The target is thioredoxin: MDLTTLKNLIASETGVAVYFSAPNCGVCHALRPKIEELFSEKFPSVKFVHVQIDKSPGISGEYSVFSAPTLLVFFEGKEFLRKVRLMSIQELQGTIARPYKMLF

The starting nanobody, numbered sequentially like the target: EVQLVESGGGLVQPGGSLRLSCAASGFTFSEYFMSWVRQAPGKGLEWIGRIARKGVTKYNPSLKSLVTISRDNSKNTLYLQMNSLRAEDTATYYCATRILLGSGGGFKVYWGQGTTVTVSS

Folding the sequences together gives this model.
């Protein structure tokens, strides 16, 4: 996915989550399936996108993502959530649930 | 101060068409999703649809064939085109926007005063 496509997605979809990883990041690989399961089961109307930082430096620069893992969540085109390196599934679920219910 | 002002309501015959407008001020209109909602007399709120910043729309499936939402960002104006109107479309029509309260804080919803559409022969 290129930067233009991602910007258009964020600008047109009610909810978008972007998960940033790096190729030599064991934590990223371990966390990714848990994050994907959270969104697919609890927030299925949110569009989920995976970005590898090394393969998409234009995207990482545009959104100021300099560490992995990073999760960004956009609602109605606006950045709602930014979690860098340390994130728990329970905290994410608790933070996202209310705006999700308001929007969907 | 965020303000939304609907206009264009009135009396229309069954089968007729009507275009409503929503004039927006007090925020950067082009950066926000906008919604139309209606309320029939004695009924709850019914979502009509929303339009994203660049014009992509989503509609209530039961109304999709009857309505078209558009926006003119250069005029800070939101539109609702309604066609093939029926008596059950009689309602007060509101535009709305949601403005983020900060990270993790949810949204504040701003509404207009509404414009009334009456469909009657």
């Amino acid at each position: 996915m290129d930067l233009t496509t991602l910007k258009n997605l964020i600008a047109s979809e009610t909810g978008v989550a972007v998960y940033f990883s790096a190729p030599n990041c064991g934590v990223c690989h371990a966390l990714r399936p848990k994050i994907e399961e959270l969104f697919s089961e609890k927030f299925p109307s949110v569009k989920f996108v995976h970005v590898q930082i090394d393969k998409s430096p234009g995207i990482s620069g545009e959104y100021s993502v300099f560490s992995a893992p990073t999760l960004l969540v956009f609602f109605e085109g606006k950045e709602f959530l930014r979690k860098v390196r340390l994130m728990s599934i329970q905290e994410l679920q608790g933070t996202i649930a209310r705006p999700y219910k308001m929007l969907f | 101060e965020v303000q939304l002002v609907e206009s264009g309501g009135g009396l229309v015959q069954p089968g007729g068409s009507l275009r409503l407008s929503c004039a927006a001020s007090g925020f950067t209109f082009s950066e926000y999703f906008m919604s139309w909602v209606r309320q029939a007399p004695g009924k709850g709120l019914e979502w009509i649809g929303r339009i994203a910043r660049k014009g992509v729309t989503k509609y209530n499936p039961s109304l999709k064939s009857l309505v078209t939402i558009s926006r003119d960002n250069s005029k800070n104006t939101l539109y609702l085109q309604m066609n093939s109107l029926r008596a059950e479309d009689t309602a007060t029509y509101y535009c709305a926007t949601r403005i983020l309260l900060g990270s993790g804080g949810g949204f504040k919803v701003y509404w207009g005063q509404g414009t009334t559409v009456t469909v009657s022969s």

All structures and outcomes here come from computer predictions, assessed where the two proteins meet, and none is measured.

What does G104P do in the binder's CDR3?

Prediction: It is neutral, and the starting sequence remains the working design. Proline, like glycine, only grazes target F80. Binder S103 loses its hydrogen bond to the F80 backbone and binder F107 leaves target M102, at no evident cost.

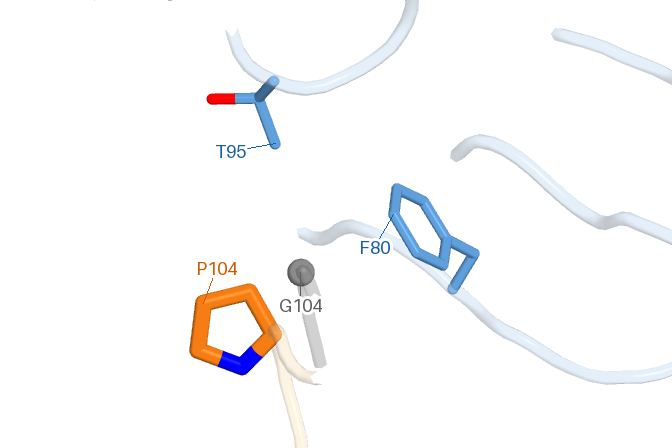
G104P near target F80 and T95, with the old residue gray, the new one orange and the target blue. In every panel, a dashed line is a polar contact in that particular model; some don't hold up in repeat predictions, and the text doesn't count them.

How does R53I in CDR2 fare?

Prediction: The modelled interface improves greatly, and this becomes the working design. Arginine sits close to the like charge of target K78. Isoleucine still rests against target A11 and adds a backbone-to-backbone hydrogen bond with it, while binder E31 gains a backbone hydrogen bond to K78. Removing the repulsion probably lets the loop settle.

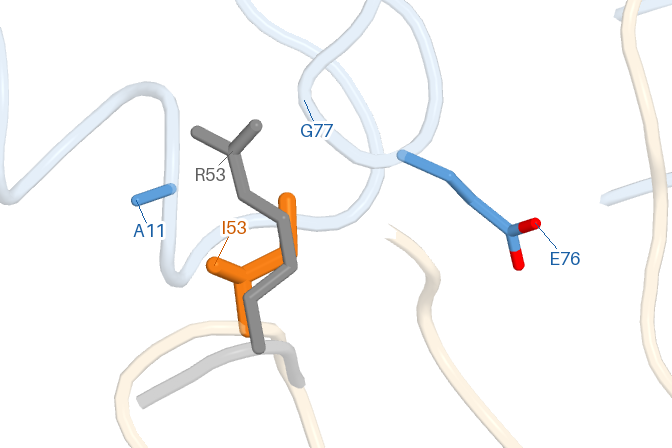
R53I with target A11, E76 and G77.

What about K54N, next door?

Prediction: The substitution is predicted to be beneficial and is carried forward. Lysine lies against target A11, whereas asparagine contacts both A11 and S12. A shorter side chain may fit this helix end more snugly.

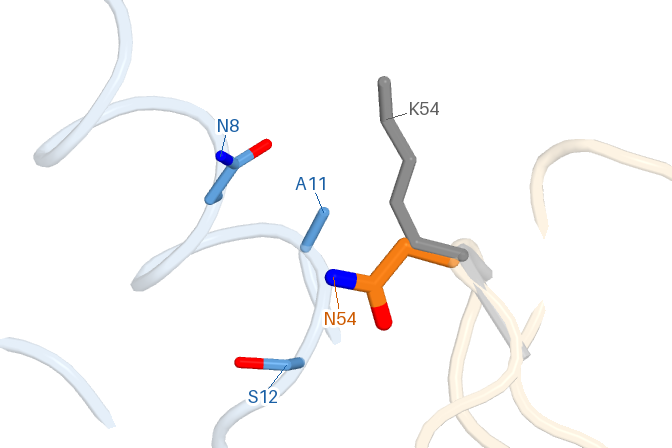
K54N with target N8, A11 and S12.

What happens with N54K/G104P/V109H?

Prediction: The design is level with the working design and is not kept. The restored lysine only brushes target N8, A11 and S12, and proline hardly reaches target F80. Histidine makes a new contact with target M102. Gains and losses may cancel, but they cannot be separated here.

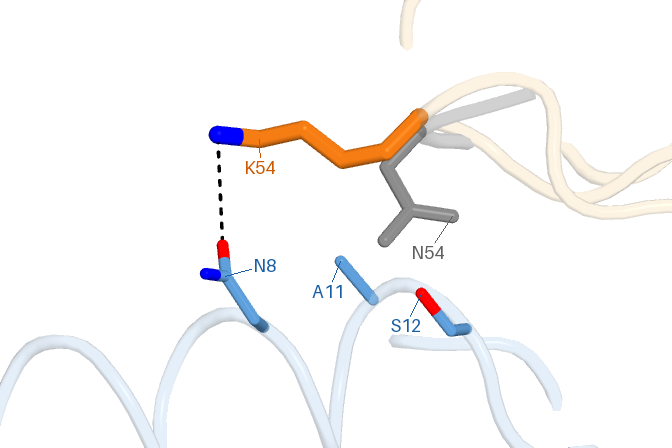
N54K with target N8, A11 and S12.

How does I53Y compare?

Prediction: The modelled interaction gets much weaker, so isoleucine stays. Tyrosine contacts target A11 and G77, but the backbone hydrogen bond to A11 disappears. Arginine also lacks that bond, suggesting that a long or bulky side chain holds the backbones apart.

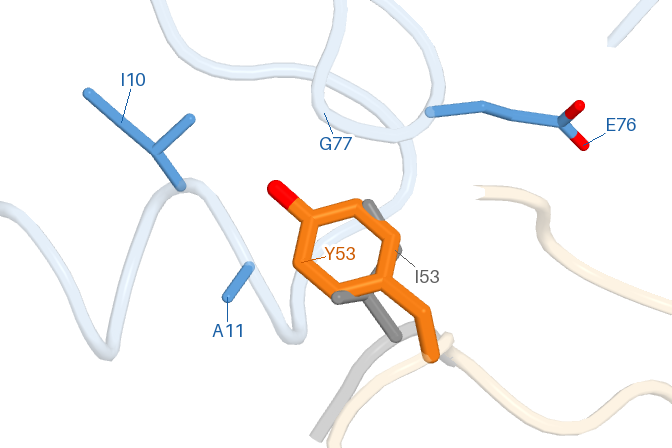
I53Y with target I10, A11, E76 and G77.

What does Y32N/I53E/F107L do across the three CDRs?

Prediction: It is far inferior by the score and is dropped. In the working design, Y32 meets target K78, I53 meets target A11, and F107 covers target F75, P99, M102 and L103. The new design cannot be placed reliably, so contacts cannot show which substitution is responsible.

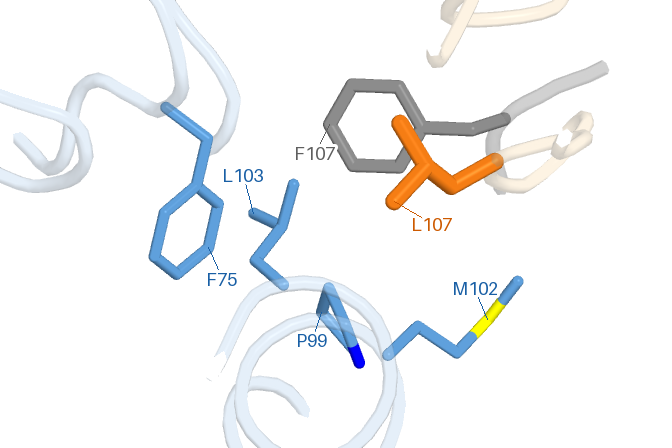
F107L with target F75, P99, M102 and L103.

And Y32R/F33I/R98Y?

Prediction: This set is predicted to impair binding severely and is not adopted. No dependable pose emerges. Plausible causes include a positive charge beside target K78, removal of the ring lying on target A11 to E13, and loss of binder R98's salt bridge to target E76.

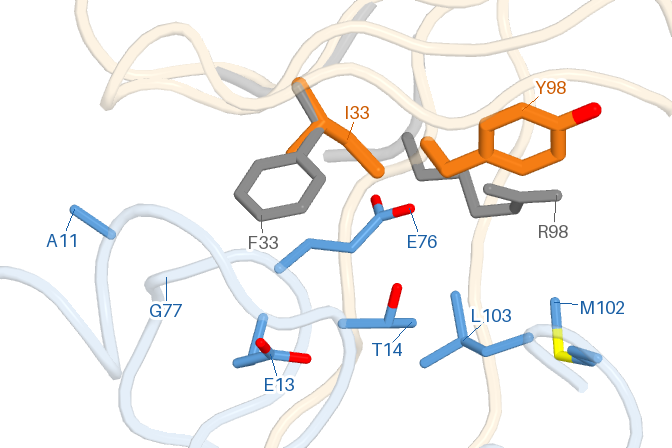
F33I and R98Y laid onto the working design's pose, near target A11, E13, E76 and L103.

What is the effect of V56T/R98A/G104L?

Prediction: The modelled interface deteriorates sharply, and the working design stands. Threonine keeps valine's contact with target S12, and leucine finds no lasting partner. Alanine gives up arginine's salt bridge to target E76 and its packing against target L103, the likeliest cause, though this design does not isolate it.

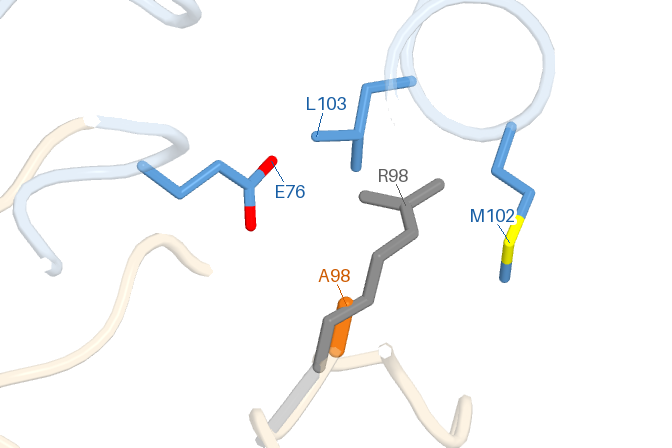
R98A with target E76, M102 and L103.

How does F33R in CDR1 fare?

Prediction: It is predicted to be strongly deleterious, so phenylalanine remains. The ring spans target A11, S12, E13 and E76, while the arginine design has no trustworthy pose. Despite the nearby glutamates, this site seems to prefer a flat packing surface to a positive charge.

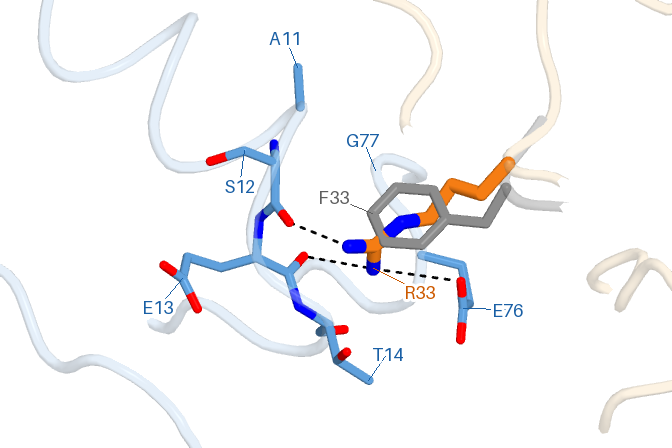
F33R with target A11 to T14, E76 and G77.

What does L100Q change in CDR3?

Prediction: The modelled interaction is about as strong as before, and leucine is retained. Leucine leans on target K78 here, whereas glutamine hydrogen-bonds to the K78 backbone and lies against target F80. A polar side chain of similar size apparently makes an even trade.

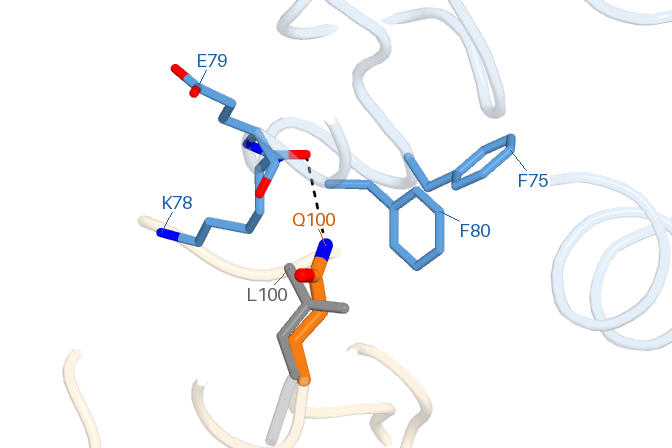
L100Q with target F75, K78, E79 and F80.

What follows from K58T in CDR2?

Prediction: The design is inferior by the score, so lysine stays. Its salt bridge to target E13 is lost, and binder R50 also loses its hydrogen bond to the target S12 backbone. Short and uncharged, threonine presumably cannot replace that link.

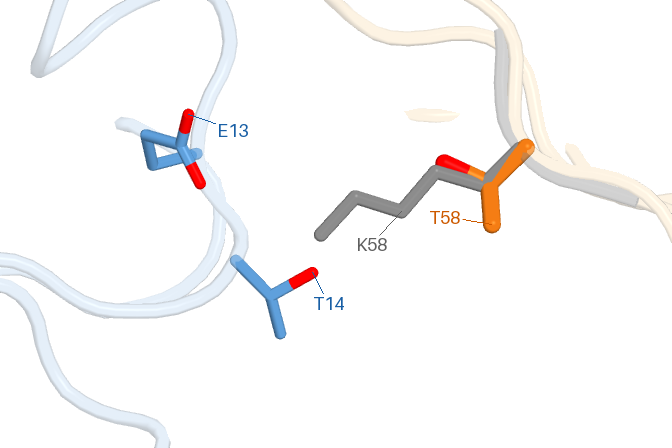
K58T with target E13 and T14.

How about A52D in the same loop?

Prediction: The modelled interface deteriorates greatly, and alanine is kept. Both residues contact target S12, but with aspartate, hydrogen bonds vanish from binder I53 to target A11, binder R50 to target T14, and binder E31 to target K78. The larger, charged group probably displaces its neighbours.

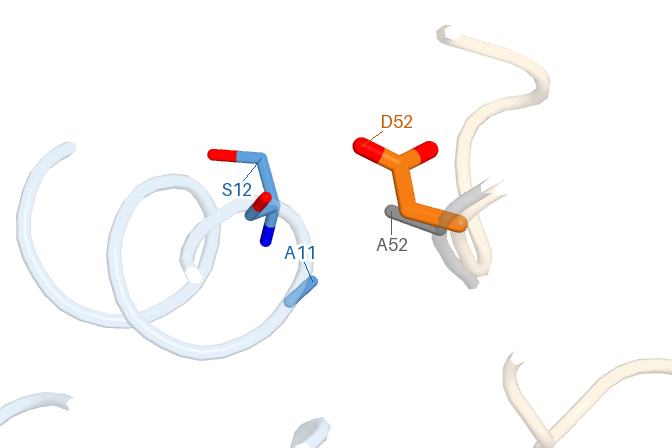
A52D with target A11 and S12.

What does R98L do on its own?

Prediction: It is predicted to impair binding greatly and is set aside. Leucine preserves the packing against target L103 but cannot form the salt bridge to target E76. This points to the charge pair as the main contribution of binder R98.

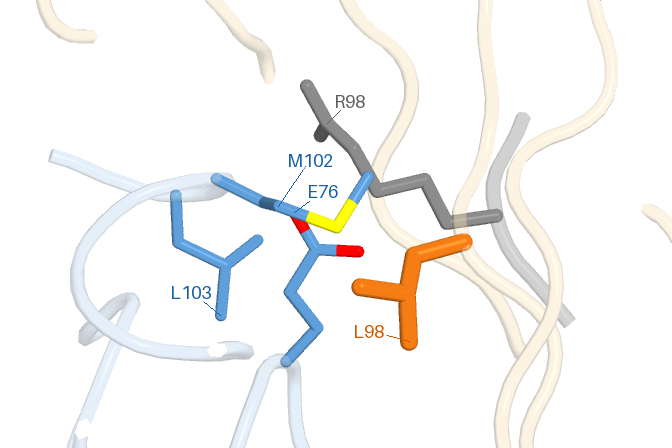
R98L with target E76, M102 and L103.

What happens with N54A/G106D/F107V?

Prediction: The design is superior by the score and becomes the working design. Alanine gains a backbone-to-backbone hydrogen bond with target A11. Aspartate forms a salt bridge with the target's own R98, where glycine had no stable contact. Valine keeps target M102 and L103 but releases F75 and P99, and binder L100 picks up F75. No single substitution can be given the credit.

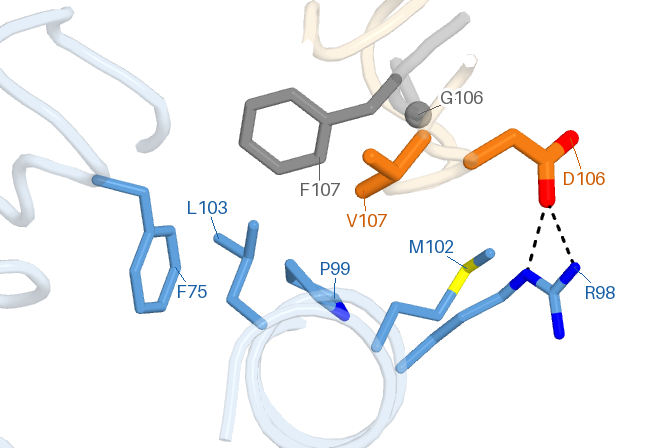
F107V and G106D with target F75, R98, P99, M102 and L103.

How does L100F compare?

Prediction: The modelled interaction gets weaker, so leucine remains. Leucine now touches target F75, F80 and L103, and phenylalanine loses F80. Binder R98's hydrogen bond to the L103 backbone and binder V107's contact with L103 also go, suggesting that the ring crowds this patch.

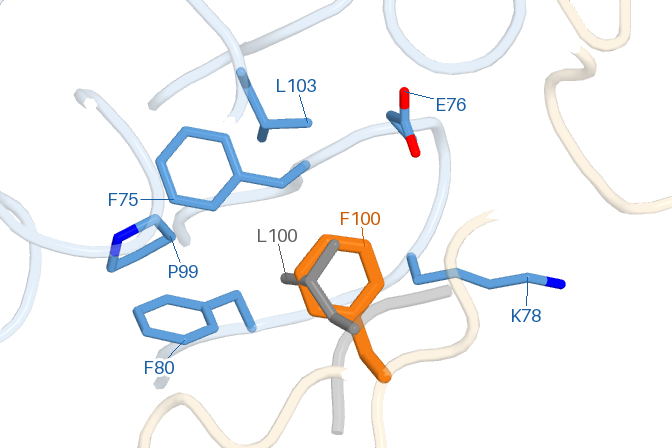
L100F with target F75, F80, P99 and L103.

What about Y32M in CDR1?

Prediction: The substitution is predicted to be neutral and is not taken up. Tyrosine rests against target K78, which methionine scarcely reaches, so that contact appears to matter little.

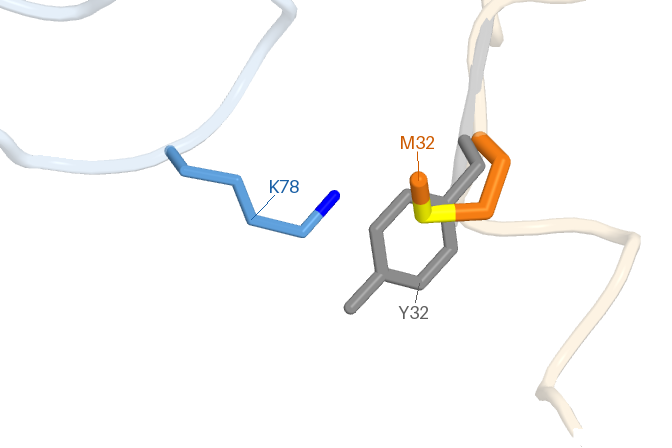
Y32M with target K78.

What is the effect of A52M/A54M/R98K?

Prediction: The design is far inferior by the score and is discarded. Its pose is too uncertain to read contacts from. The methionines may be too large where the alanines meet target S12 and A11, and lysine may not reproduce arginine's bonds to target E76 and L103.

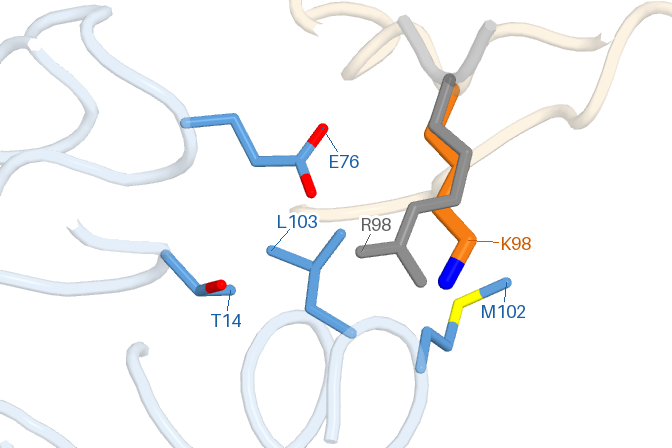
R98K with target T14, E76, M102 and L103.

Which design ranks highest overall?

The working design carrying R53I/K54A/G106D/F107V, which is far superior to the start by the score and has a confidently predicted interface: EVQLVESGGGLVQPGGSLRLSCAASGFTFSEYFMSWVRQAPGKGLEWIGRIAIAGVTKYNPSLKSLVTISRDNSKNTLYLQMNSLRAEDTATYYCATRILLGSGGDVKVYWGQGTTVTVSS

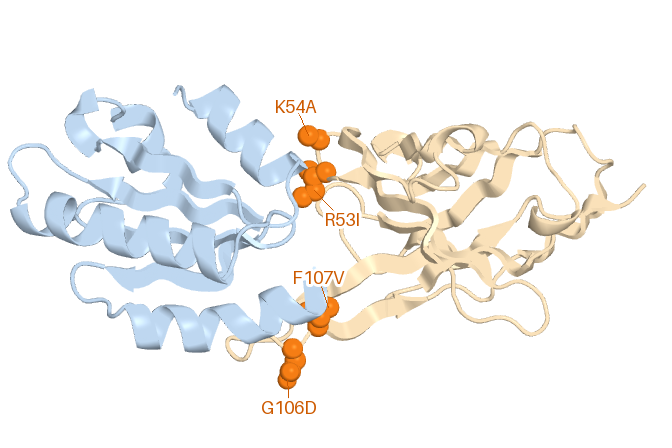
The whole final complex, with the target pale blue, the binder pale orange and side chains that differ from the start as orange spheres.

What does this target want from a binder?

Around target A11 and S12, the predictions favor a compact CDR2 whose backbone can hydrogen-bond to the helix end: alanine at binder position 52, isoleucine at 53 and a small residue at 54. They also favor the aromatic ring of binder F33 alongside, and binder R98 paired with target E76. Lysine is preferred to threonine at 58, although its salt bridge is not among the final model's contacts.

On the target's hydrophobic patch of F75, F80, M102 and L103, the favored design places binder L100 and V107, with D106 reaching target R98. Those last two binder residues are supported only jointly with A54. Methionine at 32, glutamine at 100 and proline at 104 are tolerated where tried. The predictions disfavor aspartate at 52, arginine or tyrosine at 53, arginine at 33, phenylalanine at 100 and giving up the binder's arginine at 98.